The target is a cyclophilin-like domain-containing protein from the TACK group of archaea.

Target sequence: MKTAKEGECIIEISTASQESFRIRLLRAVAPLTVSQIMRKLPLKSTVIIHEGKMYIPLDVDAKMDKTVKKAARGDVTYSTISKSMVIYMKDSEIQKPEIKLGQALDIDELSKMKSGTSIILRGECK

Starting nanobody, numbered sequentially along the chain: QVQLQESGGGLVQAGGSLRLSCAASGTIYIILLMGWYRQAPGKERELVAGIFGGRKKIYADSVKSRFTISRDNAKNTVYLQMNSLKPEDTAVYYCAAIVSLRNVTSYWGQGTQVTVSS

The predicted pose of the binder on its target:
């Protein structure tokens, strides 16, 4: 018989150097936004790093999911203003509310990534 | 496919100003970000300024208050007004555009040299 699932989706972020990093998105937290993100995968994108935040541009029609105004290191959000998934590399106040999605599983390794790096996002939900 | 045409670089004395332009052409559906990176000799490429979604502007701390990024959405063109230039601003400046088609793809210009003499 099957085990109960947490409604989680895992995205693997990989680079040309074949490093990979994982983030966990939680459907219960942001069901509409997570669903739209997962439907776009696999996806090529580019990392932009600024002020302790990693922006991964992707365009989804983010709607009525709940927003937050604070983020801790490792938090993953979606910003409708920047049209990006945002991974926080340090604790931050969020100027315009963003949709909380989940957590980076490899934040220390992710934090070493350079701005401008091309990446591929692949993932599946359980 | 997207092509980026940069212009406006050159030689200028410290304290002077330059305005860089970057026009995007070709098959363009959605521009997620346009902006500028720079690379000085012996240093890594760094973000200078960018506009997300044509609205949110970001700036490197080293250029904040001196540089202004703007975008003309009708022309798919981004401008970087660089005032109070310093010798440490000397670099090749690259325009970048992140475009959504089926995938999100980044495009880069060939770069334009900015040289600030003391």
């Amino acid at each position: 018989m099957k085990t109960a699932k947490e409604g989680e989706c895992i995205i693997e972020i990989s680079t040309a150097s074949q490093e990979s990093f994982r983030i966990r998105l939680l459907r219960a937290v942001a069901p509409l936004t997570v669903s739209q993100i997962m439907r776009k995968l696999p996806l090529k994108s580019t990392v932009i790093i600024h002020e302790g935040k990693m922006y991964i541009p992707l365009d989804v029609d983010a709607k009525m999911d709940k927003t937050v105004k604070k983020a801790a290191r490792g938090d993953v959000t979606y910003s409708t203003i920047s049209k990006s998934m945002v991974i926080y590399m340090k604790d931050s106040e969020i100027q315009k509310p963003e949709i909380k999605l989940g957590q980076a599983l490899d934040i220390d390794e992710l934090s070493k990534m350079k701005s401008g790096t091309s990446i591929i996002l692949r993932g599946e939900c359980k | 496919q997207v092509q980026l045409q940069e212009s406006g670089g050159g030689l200028v004395q410290a304290g002077g100003s330059l305005r860089l332009s970057c026009a995007a052409s070709g098959t363009i559906y959605i521009i997620l970000l346009m902006g500028w990176y720079r690379q000085a000799p012996g240093k890594e490429r760094e973000l200078v300024a960018g506009i997300f979604g044509g609205r949110k502007k970001i700036y490197a701390d080293s250029v904040k208050s001196r540089f202004t990024i703007s975008r003309d959405n009708a022309k798919n063109t981004v401008y970087l007004q660089m005032n109070s230039l310093k010798p440490e601003d000397t670099a090749v400046y690259y325009c970048a555009a992140i475009v959504s088609l089926r995938n999100v793809t980044s495009y880069w210009g060939q770069g334009t040299q900015v040289t600030v003499s003391s």

All structures here are computed, and every effect on binding is a judgment drawn from a predicted interface, with nothing measured.

The first candidate, N103I, is expected to reduce affinity. Asn103, in the nanobody's CDR3, hydrogen bonds to the backbone of target Lys44, and with isoleucine there the complex can't be modelled reliably. A hydrocarbon side chain cannot make that bond, which may explain the loss.

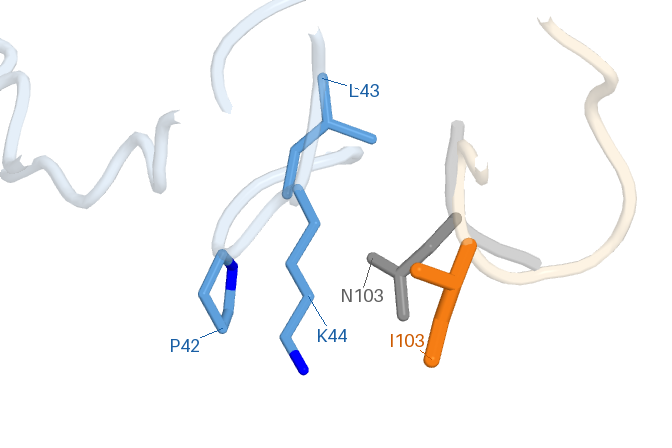
N103I near target Pro42, Leu43 and Lys44, with the old side chain in gray, the new one in orange and the target in blue. These views use one predicted model apiece and draw its polar contacts as dashes; only those that persist from model to model count as bonds in the text.

L32W/I58R is expected to reduce affinity sharply. Leu32 in CDR1 rests against the target's Pro57 and Lys83, and Ile58 in CDR2 against its His50. The candidate has no trustworthy binding mode. Tryptophan's bulk or arginine's charge could be responsible.

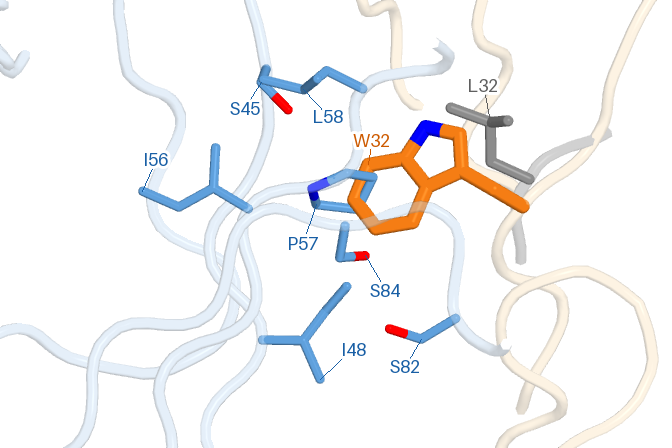
L32W laid onto the earlier design's pose, near target Ile48, Pro57 and Ser82.

With F52N/Y59T, a large drop in affinity is expected. In CDR2, Phe52 lies against target Ile48, Tyr55 and Ser82, while Tyr59 only grazes target His50. The new placement is uncertain. Trading a well-packed ring for a small amide seems the likelier cause, though the pair doesn't isolate it.

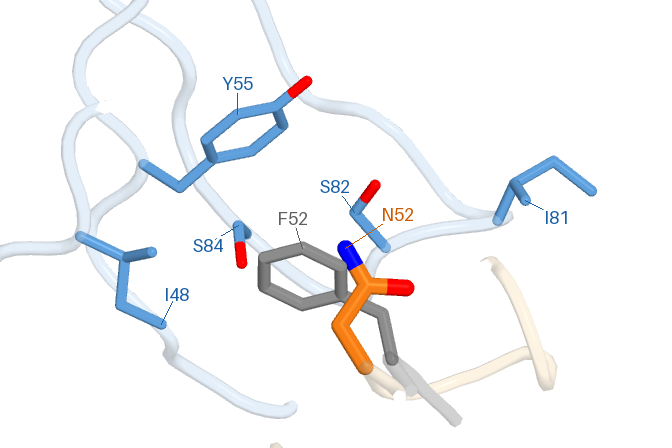
F52N beside target Ile48, Tyr55 and Ser82.

L32Y/I58Q is expected to weaken binding. Two aliphatic side chains, one touching target Pro57 and Lys83 and the other target His50, give way to more polar ones. No dependable structure emerges to show which matters.

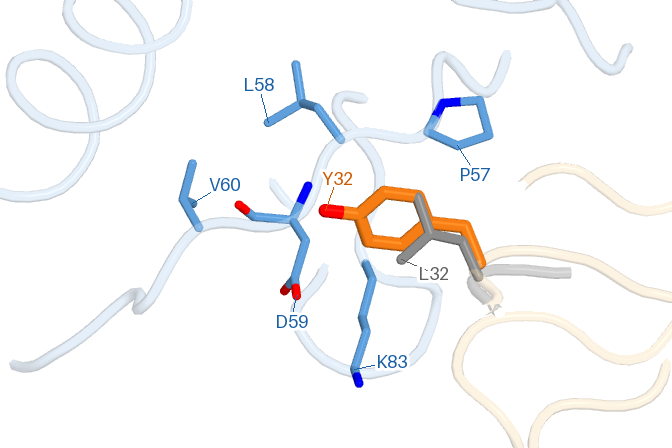
L32Y laid onto the earlier design's pose, near target Pro57, Asp59 and Lys83.

F52Y should also reduce predicted affinity. It adds just a hydroxyl to the ring that meets target Ile48, Tyr55 and Ser82, yet the docking becomes uncertain. The spot may have little tolerance for a polar group.

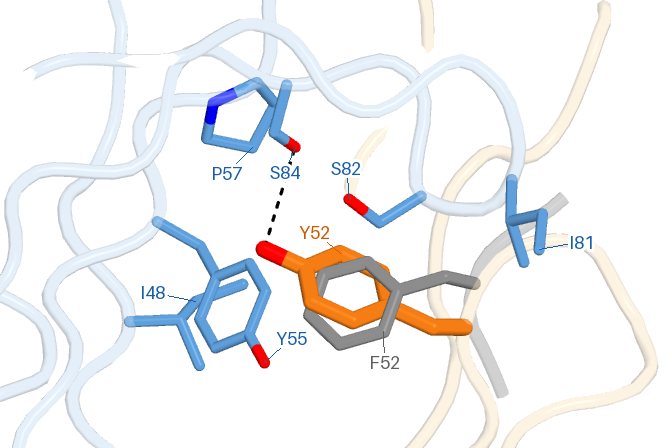
F52Y among target Ile48, Tyr55 and Ser82.

Lower affinity is expected from L32I/L33S. The first change moves the branch point of the side chain touching target Pro57 and Lys83, and the second removes the leucine that covers target Ile48. Lost hydrophobic contact is a plausible cause, but the model is too unsure to confirm it. The starting nanobody remains the working design.

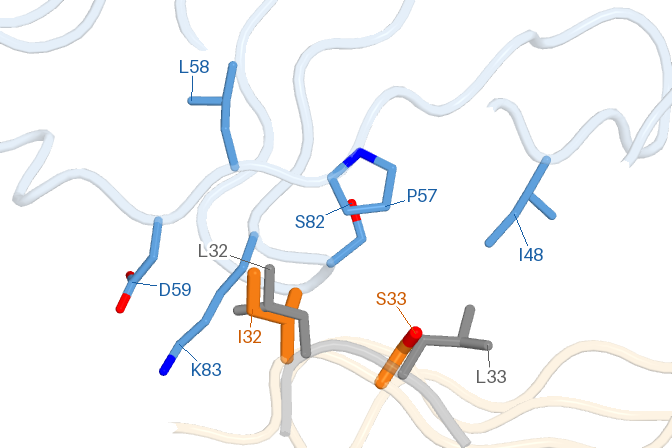
L32I/L33S near target Ile48, Pro57 and Lys83.

I30K/K56L is expected to enhance affinity greatly. In CDR1, Ile30 hardly reaches target Asp59, whereas Lys30 lies against it and forms a salt bridge, despite the like charge of target Lys83 nearby. In CDR2, Leu56 keeps the lysine's contact with target Ile81, a natural partner for a nonpolar side chain.

Elsewhere, the nanobody's Ser100 gains a hydrogen bond to Asp59, while contacts with target Leu43, Ile48 and Lys83 thin out. The new polar links probably help, though the two changes share the credit. This becomes the working design.

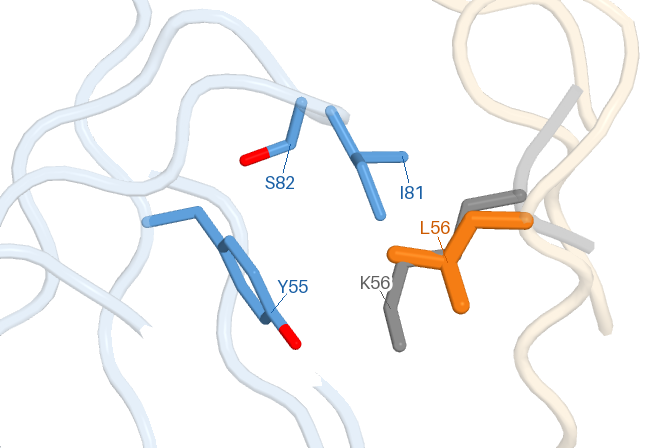
K56L beside target Tyr55, Ile81 and Ser82.

K30T/I58F is expected to cut affinity substantially. Threonine is short and neutral, so the salt bridge to target Asp59 disappears. Phe58 still touches target His50, but framework Tyr37 loses its hydrogen bond to target Ser115. The result fits a useful role for Lys30, although the larger ring at 58 may also hurt.

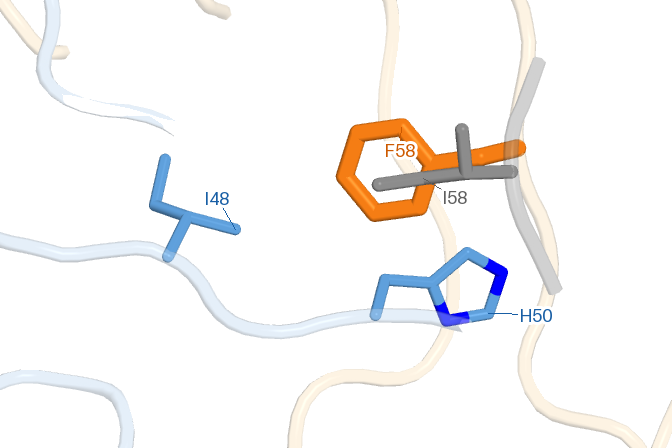
I58F near target Ile48 and His50.

For L32V/I58Q, the expectation is much weaker binding. Leu32, which now leans on target Asp59, is shortened, and a polar amide replaces the isoleucine at target His50. The complex is no longer predicted with confidence, and either change could be the cause.

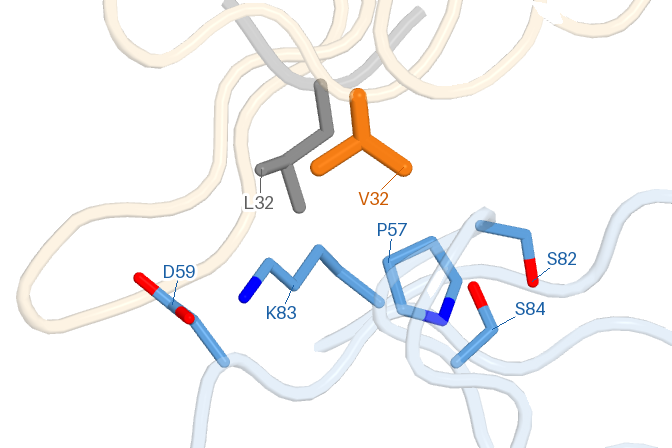
L32V near target Pro57, Asp59 and Lys83.

V104I is expected to enhance affinity. This CDR3 residue keeps its backbone hydrogen bond with target Lys44 and its contacts with Ser45 and Pro57, and now also reaches target Leu58. The extra carbon probably fills a little unused space. Ile104 joins the working design.

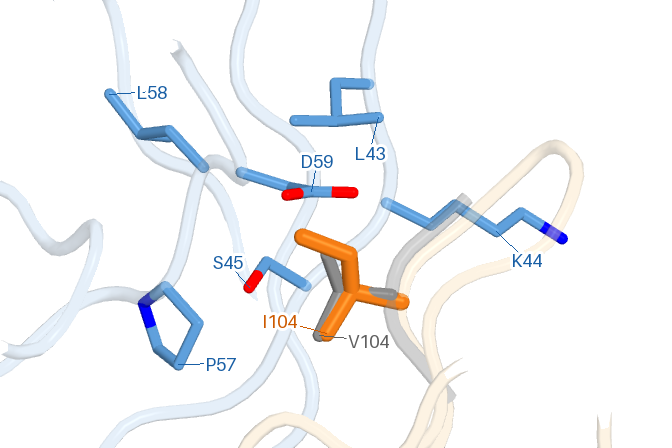
V104I among target Lys44, Ser45, Pro57 and Leu58.

Stronger binding is expected from L33F. Both side chains sit on target Ile48, but the ring may cover it more fully. The nanobody's Leu32 gains contact with target Pro57, Tyr37 settles against target Ser115, and Ser106 hydrogen bonds to target Thr46. Although CDR3 loses its hydrogen bonds to the backbone of target Lys44, the balance is favorable and Phe33 is kept.

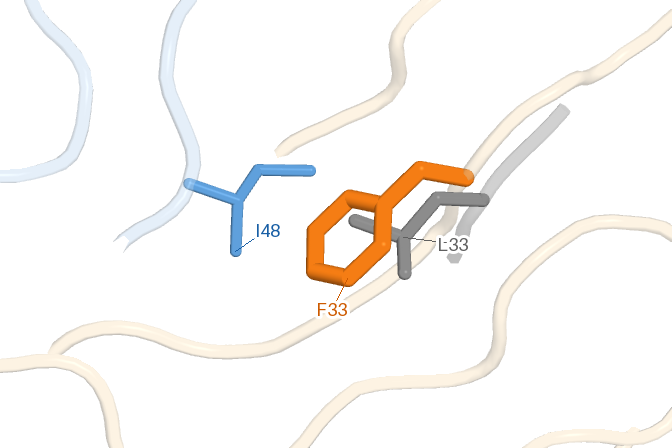
L33F against target Ile48.

S100R is expected to leave affinity about the same. In CDR3, the serine's hydrogen bond to target Asp59 becomes a salt bridge, but the arginine also comes close to target Lys40. Attraction and repulsion may cancel, and Ser100 stays.

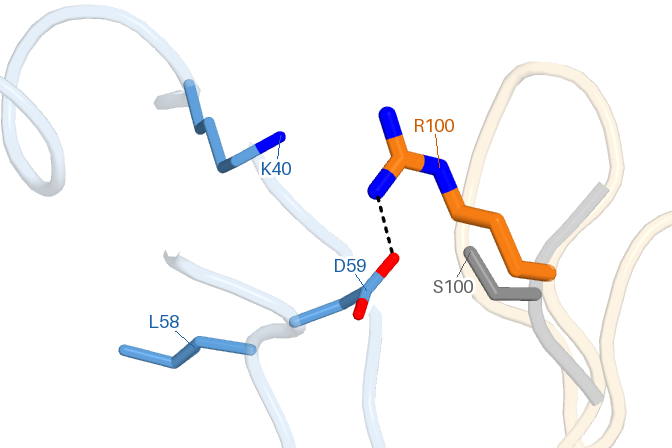
S100R near target Lys40, Leu58 and Asp59.

I58L/I98L is expected to raise affinity. The partners are unchanged: target His50 for Leu58, and target Thr46, Ile48 and Pro57 for Leu98 in CDR3. Asn103 and Ile104 regain their hydrogen bonds to the target's Lys44 backbone, while the Leu32 contact with Pro57 and the Ser106 bond to Thr46 lapse. Leucine's different branching may let CDR3 seat better, though neither change is tested alone. Both are carried forward.

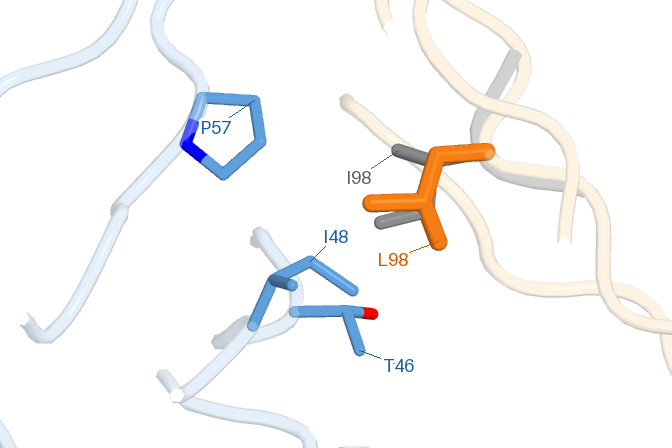
I98L against target Thr46, Ile48 and Pro57.

Little difference in affinity is expected from R55V. Arg55 in CDR2 lies along target Ile81, whereas valine only brushes target Lys96, and the nanobody's Tyr59 picks up a backbone hydrogen bond to target His50. The arginine's contact seems dispensable, but with no gain the working design keeps it.

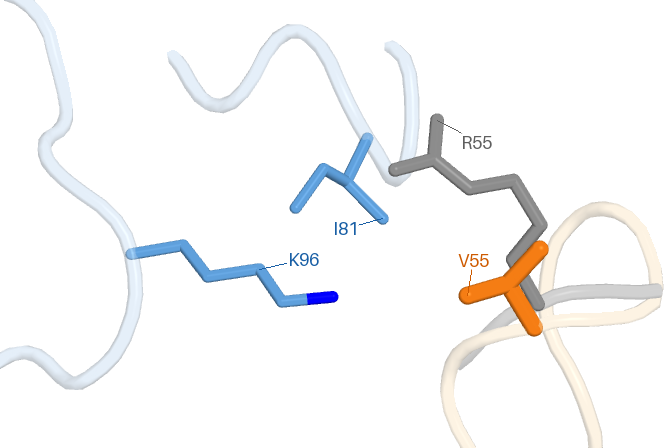
R55V near target Ile81 and Lys96.

L56I should have no appreciable effect on predicted affinity. By now Leu56 only skims target Tyr55, Ile81 and Ser82, and isoleucine sits more snugly against the last two. The contacts don't explain why that brings no benefit, and Leu56 remains.

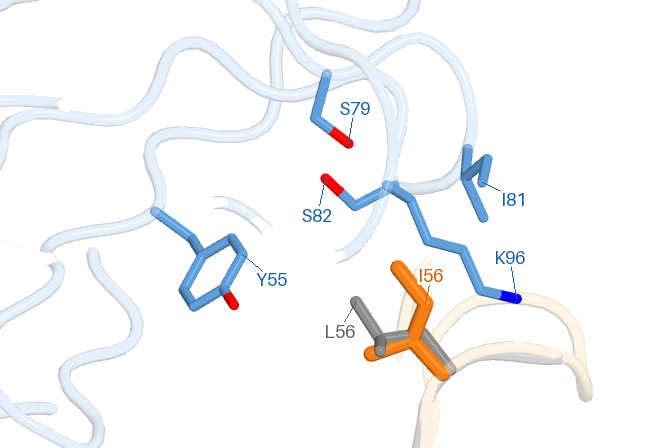
L56I beside target Tyr55, Ile81 and Ser82.

With Y59N, affinity is expected to hold steady. The tyrosine's faint contact with target His50 gives way to a backbone hydrogen bond, which needs no particular side chain. This position appears to contribute little, and the change is not adopted.

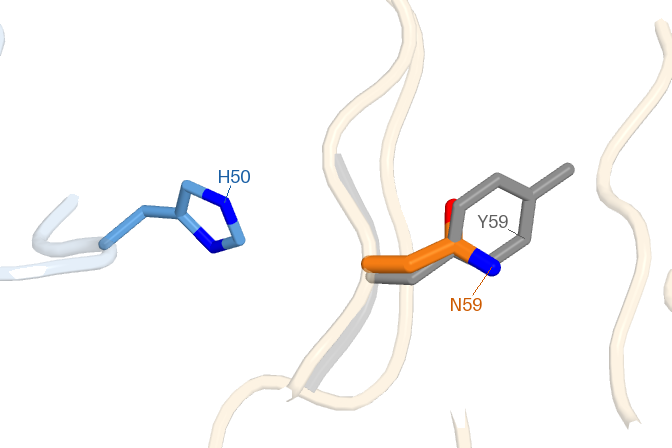
Y59N next to target His50.

L98M is likewise expected to be neutral for affinity. Methionine keeps the leucine's contacts with target Thr46 and Ile48 but loses Pro57. A flexible hydrophobic chain of similar size apparently serves about as well, and Leu98 stays.

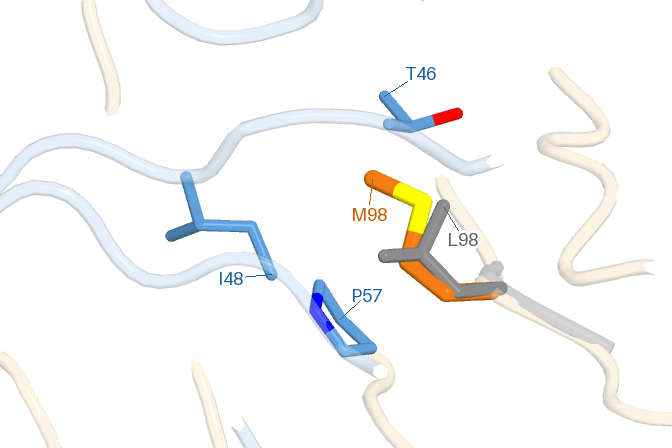
L98M near target Thr46, Ile48 and Pro57.

F52H/S100Y is expected to reduce affinity steeply. His52 still meets target Ile48, Tyr55 and Ser82, and adds a hydrogen bond to Ser84. Tyr100 gives up the serine's bond to target Asp59 and just grazes Lys40. The nanobody's Lys30 and Leu32 also pack less closely on Asp59, and Leu98 loses target Pro57. Either the loosened hold on Asp59 or a polar ring beside Ile48 could account for the drop.

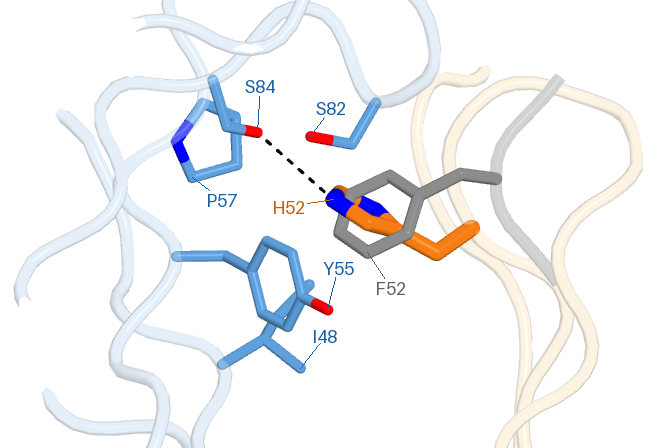
F52H among target Ile48, Tyr55, Ser82 and Ser84.

The best design overall carries I30K/L33F/K56L/I58L/I98L/V104I. Its interface is modelled with confidence, and it is expected to bind far better than the starting nanobody.

Final sequence: QVQLQESGGGLVQAGGSLRLSCAASGTIYKILFMGWYRQAPGKERELVAGIFGGRLKLYADSVKSRFTISRDNAKNTVYLQMNSLKPEDTAVYYCAALVSLRNITSYWGQGTQVTVSS

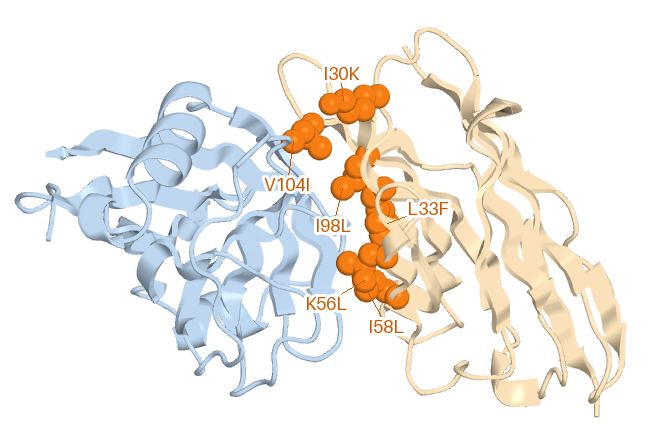
The final complex, with the target in pale blue, the nanobody in pale orange and the side chains that differ from the start as orange spheres.

The predictions favor a binder that covers the target's Ile48, Tyr55 and Pro57 with well-fitted hydrophobic side chains. That means phenylalanine at nanobody positions 33 and 52, leucine or methionine at 98, and isoleucine at 104. Leucine also does well at 32 and 58, though its alternatives are only ever compared in paired changes. Positions 55, 56 and 59 look more forgiving.

Around that core, the favored design has specific polar partners. Lys30 and Ser100 engage target Asp59, with arginine an equal option at 100, while the Asn103 side chain and Ile104 backbone bond to the backbone of target Lys44. The framework contributes too: Tyr37 hydrogen bonds to target Ser115, and Glu44 and Lys64 form salt bridges with target Lys114 and Glu51.

The predictions argue against polar replacements for Phe52, even tyrosine, and against isoleucine at 103. Candidates that put polar or bulky residues at 58, or give up a bond to Asp59, also fare poorly, though always alongside a second change.